# Tuning a minibinder against the UPF0102 protein DSY50_07810

The target, the bacterial UPF0102 protein DSY50_07810: MLSFTRTLKHDFSGSTVKAGKTGEDLAVQYLLKKKCVILQRNYRRRSGEIDIVVKDGLDLVFVEVKTRRSHSFGTPFEAVSLKKQRQISKVALVYLTEHNFHDQPIRFDVIAISVEGKKAHVELLKNAFEYCG

The starting design, a 93-residue minibinder: MSFKEIFESILKSMFRLEKGGEKAQKEAIELQNEAVELIRENPEEFKEYMRRVMKESSNKEEYRSLFLMMFDLLESEGGDELVKELEEVLESV

The site on the target includes a helical stretch from K90 to E98, the loop from N100 to Q104, a strand and loop around R45, R46 and S47, and the C-terminal tail around Y131. All structures and binding effects described here are computed, not measured in a laboratory.

Every replacement is made in the binder. Each mutant is built on, and compared with, the best design so far, called the working design.

## 1. S76L

S76 lies in helix 4 of the binder. Its contacts are unknown, because the starting design cannot be placed reliably on the target.

When S76L is evaluated for its effect on binding, the prediction is favorable. The binder now takes up a defined position, with L76 against target T97 and E98. Leucine probably offers these side chains a nonpolar surface that the small, polar serine could not. S76L enters the working design.

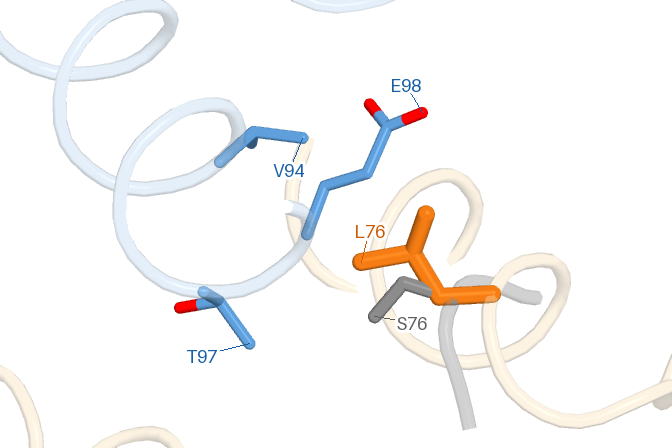
S76L with target V94, T97 and E98; in the close-ups the old side chain is gray, the new one orange and the target's residues blue. The close-ups each come from a single predicted structure, whose polar contacts are dashed; the text goes by what most predictions agree on, which may be fewer bonds.

## 2. D72E

D72, in helix 4, lies against target R45, R46 and V94. It forms a salt bridge with R46 and hydrogen-bonds to S47 and to the backbone of R46 and S47.

Predicted binding after D72E is worse than that of the working design, and the binding position becomes uncertain. Glutamate keeps the charge but adds a methylene group, which probably carries the carboxylate beyond its partners. Backbone groups have little freedom to follow it. D72 stays.

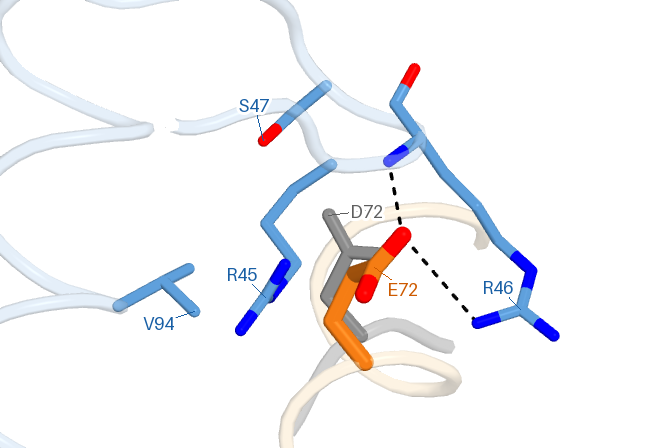
D72E with target R45, R46, S47 and V94.

## 3. L73I

L73, the next residue in helix 4, rests on target V94 and T97.

Once L73I is introduced, the binder is expected to be neither tighter nor weaker. I73 touches the same residues, while binder Q25 gains contact with target L96 and a hydrogen bond to the backbone of Q104. The patch seems to accept either shape of aliphatic side chain. Leucine is retained.

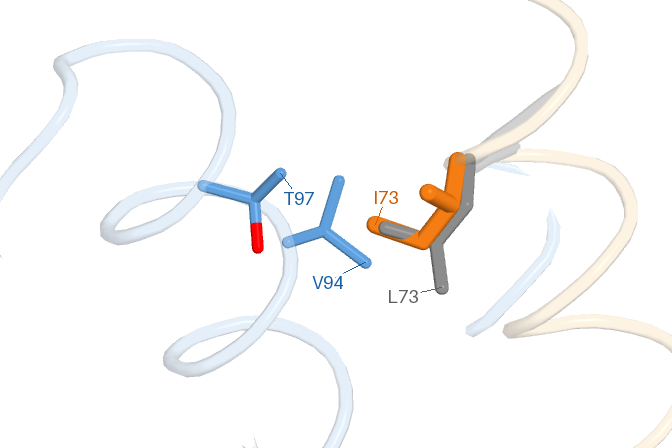
L73I with target V94 and T97.

## 4. E75R

E75, in helix 4, forms a salt bridge with target R46.

Versus the working design, E75R is predicted to bind about equally well. R75 puts a positive charge near R46, and binder D72 also loses its salt bridge to that residue. Meanwhile binder E62 pairs with target K90, and binder E87 reaches R46. These gains may offset the losses, or the charge at 75 may simply matter little. The replacement is not kept.

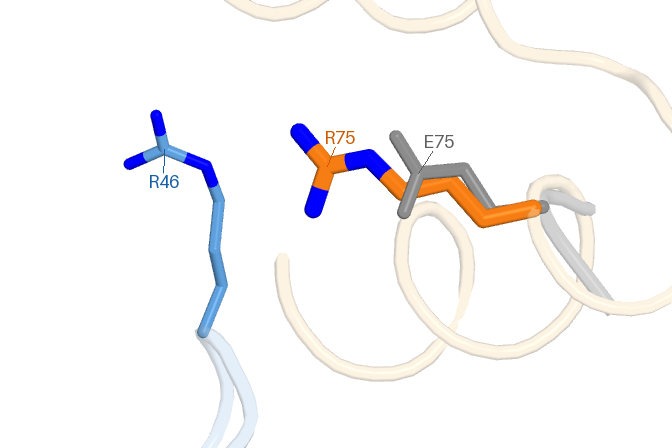
E75R with target R46.

## 5. G79Y

G79 sits in the loop after helix 4 and has no lasting contact with the target.

If G79Y is tested, it should come out far ahead of the working design, according to the prediction. Y79 has no lasting target contact either, and binder L66 loses touch with target K90, so the contacts do not explain the gain. Replacing a flexible glycine might steady the binder's own fold, but that is conjecture. G79Y is carried forward.

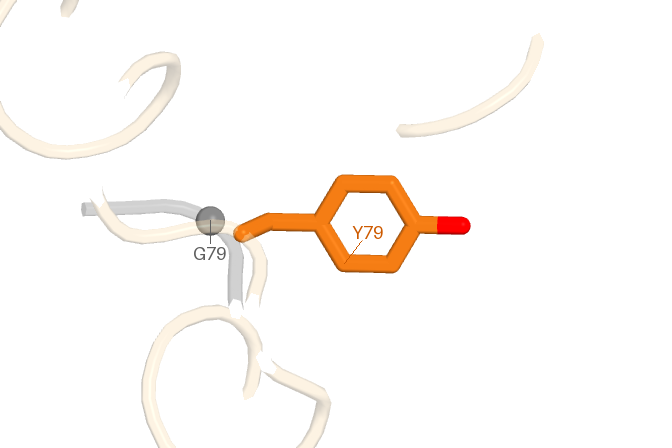
G79Y, with no target residue close enough to be drawn.

## 6. A28R

A28, in helix 2, touches target Y131.

The computed effect of A28R on binding is neutral. R28 reaches target L93 as well as Y131 and hydrogen-bonds to the backbone of G133. However, binder M14 loses G133, binder Q32 loses a hydrogen bond to T97, and binder E22 comes near the like-charged target D103. The longer side chain appears to trade one set of interactions for another. A28 remains.

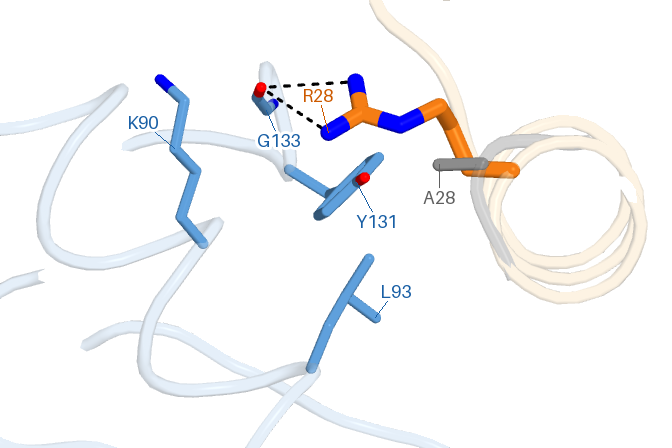
A28R with target K90, L93, Y131 and G133.

## 7. L68I and L73E

This mutant changes two leucines in helix 4. L68 lies against target R46, and L73 against V94 and T97.

With L68I and L73E, predicted binding is far worse than that of the working design, and the binder can no longer be placed with confidence. A carboxylate at 73 would be costly to bury on a patch that accepts leucine or isoleucine. The β-branched isoleucine at 68 could also disturb the helix or its fit to R46. Neither replacement is tried alone, so their shares are unknown. Both are discarded.

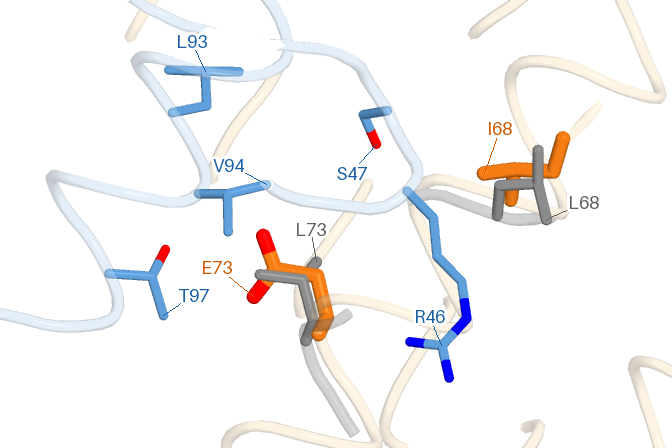
L68I and L73E with target R46, S47, L93, V94 and T97.

## 8. G21R

G21, in the loop between helices 1 and 2, only grazes target E130 and Y131.

G21R makes the binder neither tighter nor weaker in the prediction. R21 forms a salt bridge with target E130, and binder K26 forms one with D103, but binder A24 and A28 leave Y131 and M69 leaves L93. Exposed ion pairs compete with water, and here they probably do no more than repay the lost packing. The working design keeps G21.

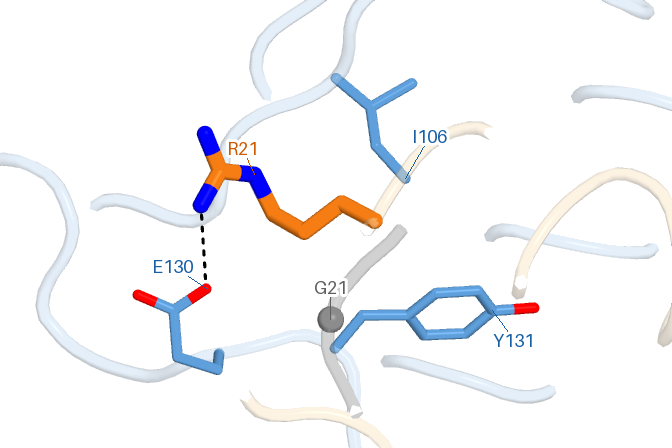
G21R with target I106, E130 and Y131.

## 9. A24M

A24, near the start of helix 2, sits against target Y131.

Compared with the working design, A24M is expected to bind about as well. Despite its size, M24 only brushes Y131. Binder E62 pairs with target R86 and binder L66 regains K90, while M69 loses L93. Methionine apparently finds no pocket to fill, and it is not adopted.

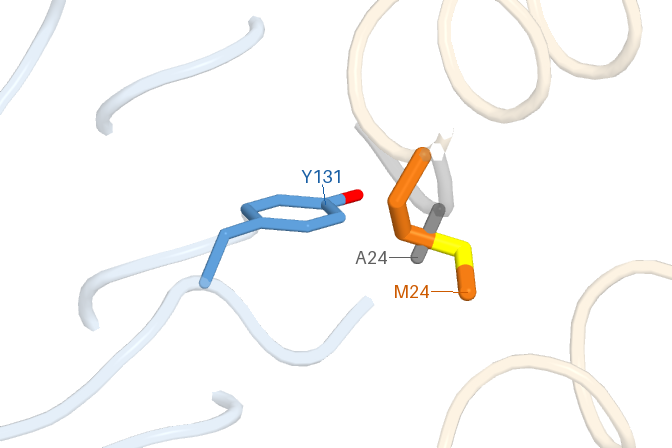
A24M with target Y131.

## 10. E18A and I29V

E18, in helix 1, has no persistent target contact. I29, in helix 2, lies against target L93.

The prediction puts the mutant carrying E18A and I29V ahead of the working design. The binder shifts on the target, with A18 lightly touching E130 and Y131, and V29 lightly touching L93 and T97. Binder M14 now meets L93, L17 meets Y131 and Q25 meets L96, while A24 and A28 leave Y131.

Smaller side chains may allow a better seating, and removing a negative charge near target E130 could help. The two effects cannot be separated, and both replacements join the working design.

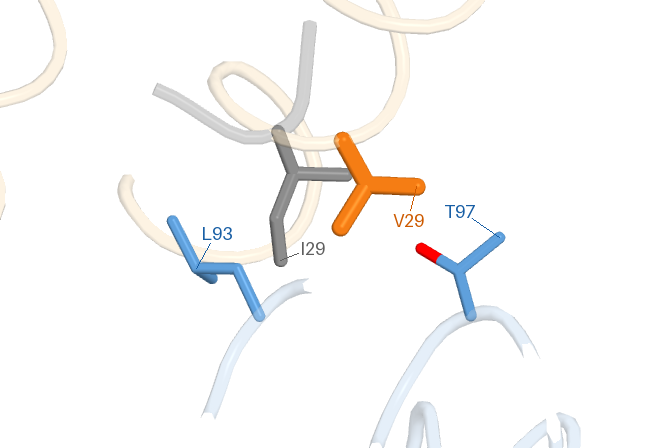
I29V with target L93 and T97.

## 11. S65A

S65, in helix 4, touches target K90.

Assessed for its effect on binding, S65A receives an unfavorable prediction. A65 still touches K90, but binder M14 moves from target L93 to K90, and binder Q25 loses its packing and hydrogen bond with Y131. A polar group may suit the neighborhood of the lysine better than a methyl group does, although serine shows no hydrogen bond to confirm this. S65 stays.

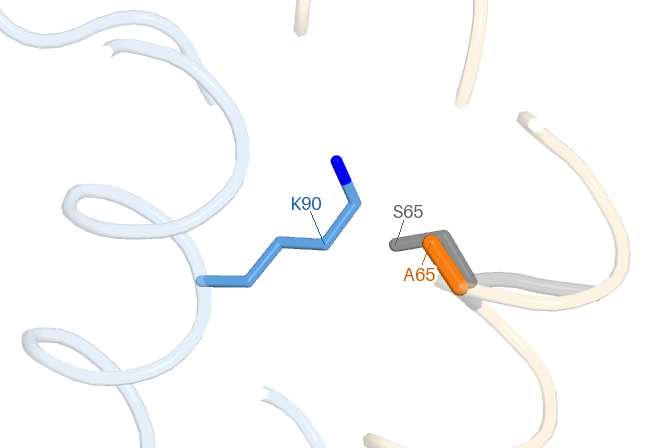
S65A with target K90.

## 12. E75D

E75 in helix 4 still forms its salt bridge with target R46.

Modelled binding after E75D is on par with that of the working design. The shorter D75 keeps the bridge. Since arginine is also tolerated, position 75 seems to be peripheral, unlike position 72, where the same difference in length matters. E75 is retained.

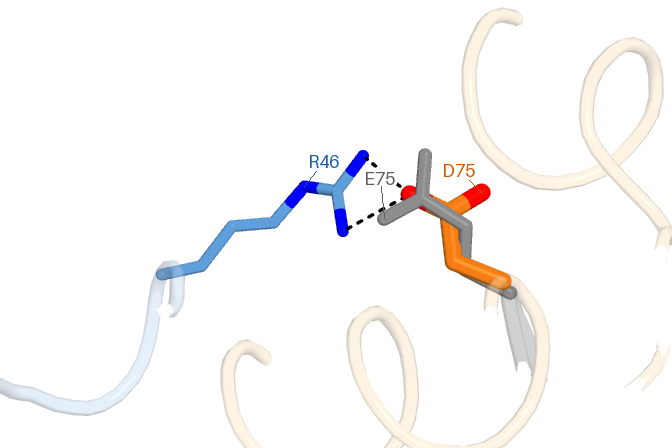
E75D with target R46.

## 13. Q32L

Q32, in helix 2, lies against target L93.

Once Q32L is introduced, the design is predicted to become a tighter binder. L32 covers both L93 and T97. Binder A18 settles against target Y131, while binder Q25 leaves Y131 to touch H102 and hydrogen-bond to the backbone of F101. Leucine probably suits this largely nonpolar helix face better than an amide, which must shed water to lie there. Q32L is carried forward.

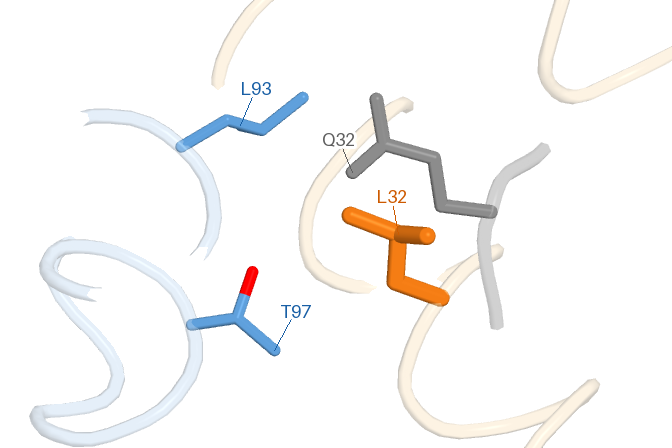
Q32L with target L93 and T97.

## 14. Q25L and E75D

Q25, in helix 2, touches target L96 and H102 and hydrogen-bonds to the backbone of F101 and Q104. E75, in helix 4, pairs with target R46.

Versus the working design, the mutant with Q25L and E75D binds worse in the prediction. D75 keeps its salt bridge, and L25 keeps the packing but cannot make the hydrogen bonds. Binder K26 and N33 also lose their hydrogen bonds to target H102 and N100, and binder V29 leaves L96.

E75D alone is neutral on the previous working design, so Q25L is the likelier cause: the glutamine amide seems to hold helix 2 against the target loop. Neither replacement is kept.

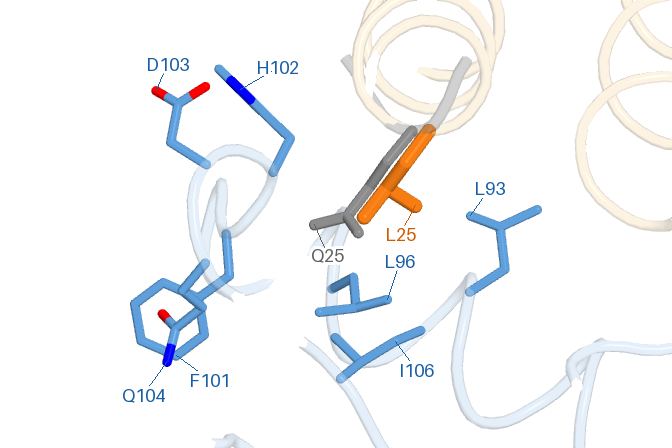
Q25L with target L93, L96, F101, H102, D103, Q104 and I106.

## 15. V29Q

V29, in helix 2, is now nestled against target L96, T97 and H102.

V29Q is expected to come out behind the working design. Q29 hydrogen-bonds to the backbone of target F101 but gives up the valine's packing. Binder Q25 loses F101 and H102 and returns to Y131. The longer, polar side chain probably displaces Q25 while leaving a nonpolar patch poorly covered. V29 remains.

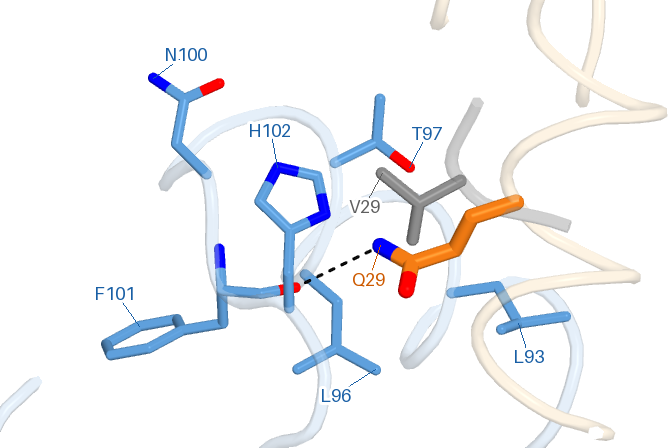
V29Q with target L93, L96, T97, N100, F101 and H102.

## 16. S65D

S65 in helix 4 still rests against target K90.

For S65D, the computed call on binding is neutral. D65 keeps the contact and adds a salt bridge with K90, whose benefit may be cancelled by the cost of stripping water from the charges. Taken with S65A, this suggests that a small polar residue is sufficient here. Serine is retained.

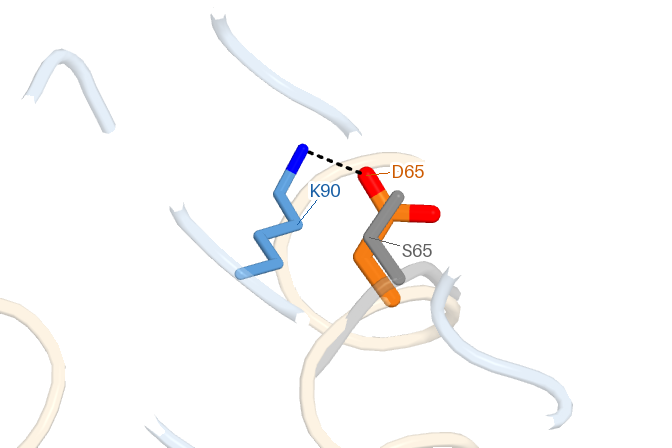
S65D with target K90.

## 17. K26R

K26, in helix 2, lies against target H102, and their backbones share a hydrogen bond.

Predicted binding after K26R is level with that of the working design. R26 preserves these interactions and adds a salt bridge with target D103. The backbone bond is available to either residue, and the new ion pair is probably too exposed to add much. K26 stays.

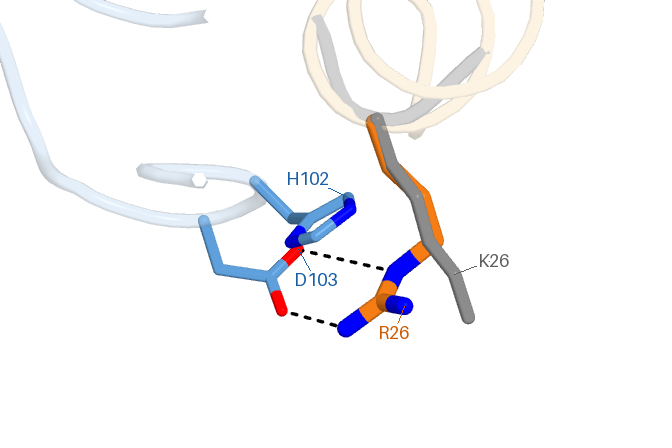
K26R with target H102 and D103.

## The final design

The best design overall is mutant 13, which carries E18A, I29V, Q32L, S76L and G79Y. It is predicted to bind far better than the starting design, and its interface is modelled with confidence.

Its sequence is: MSFKEIFESILKSMFRLAKGGEKAQKEAVELLNEAVELIRENPEEFKEYMRRVMKESSNKEEYRSLFLMMFDLLELEGYDELVKELEEVLESV

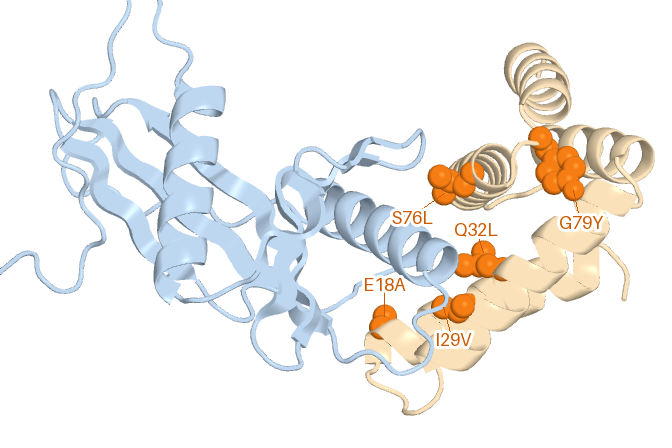
The final complex, with the target in pale blue, the binder in pale orange and the side chains that differ from the start as orange spheres.

## What the predictions favor against this target

On the target's helix, the predictions favor nonpolar side chains. Binder V29, L32, M69, L73 and L76 cover the face formed by target L93, V94, L96, T97 and E98, with help from binder M14 and A28. Leucine improves on the original polar residues at 32 and 76, and isoleucine is tolerated at 73. Beside this face, binder L17 and A18 meet target Y131.

At the target's loops, they favor polar groups of the right reach. Aspartate at binder position 72 engages target R46 and S47, with binder L68 and F71 also lying against R46. Glutamine at 25 binds the backbone of target F101 and Q104, supported by binder K26 and N33. Position 65 prefers serine or aspartate to alanine beside target K90. Tyrosine at 79 is strongly favored over glycine, for reasons the contacts do not reveal.

The changes to avoid are glutamate at 72, glutamine at 29, alanine at 65, probably leucine at 25, and the combination of L68I with L73E. Extra salt bridges from positions 21, 26 and 65 bring no clear predicted gain, and the charge at 75 makes little difference. The predictions chiefly reward covering the target's nonpolar helix face while preserving the hydrogen bonds to the loops on either side.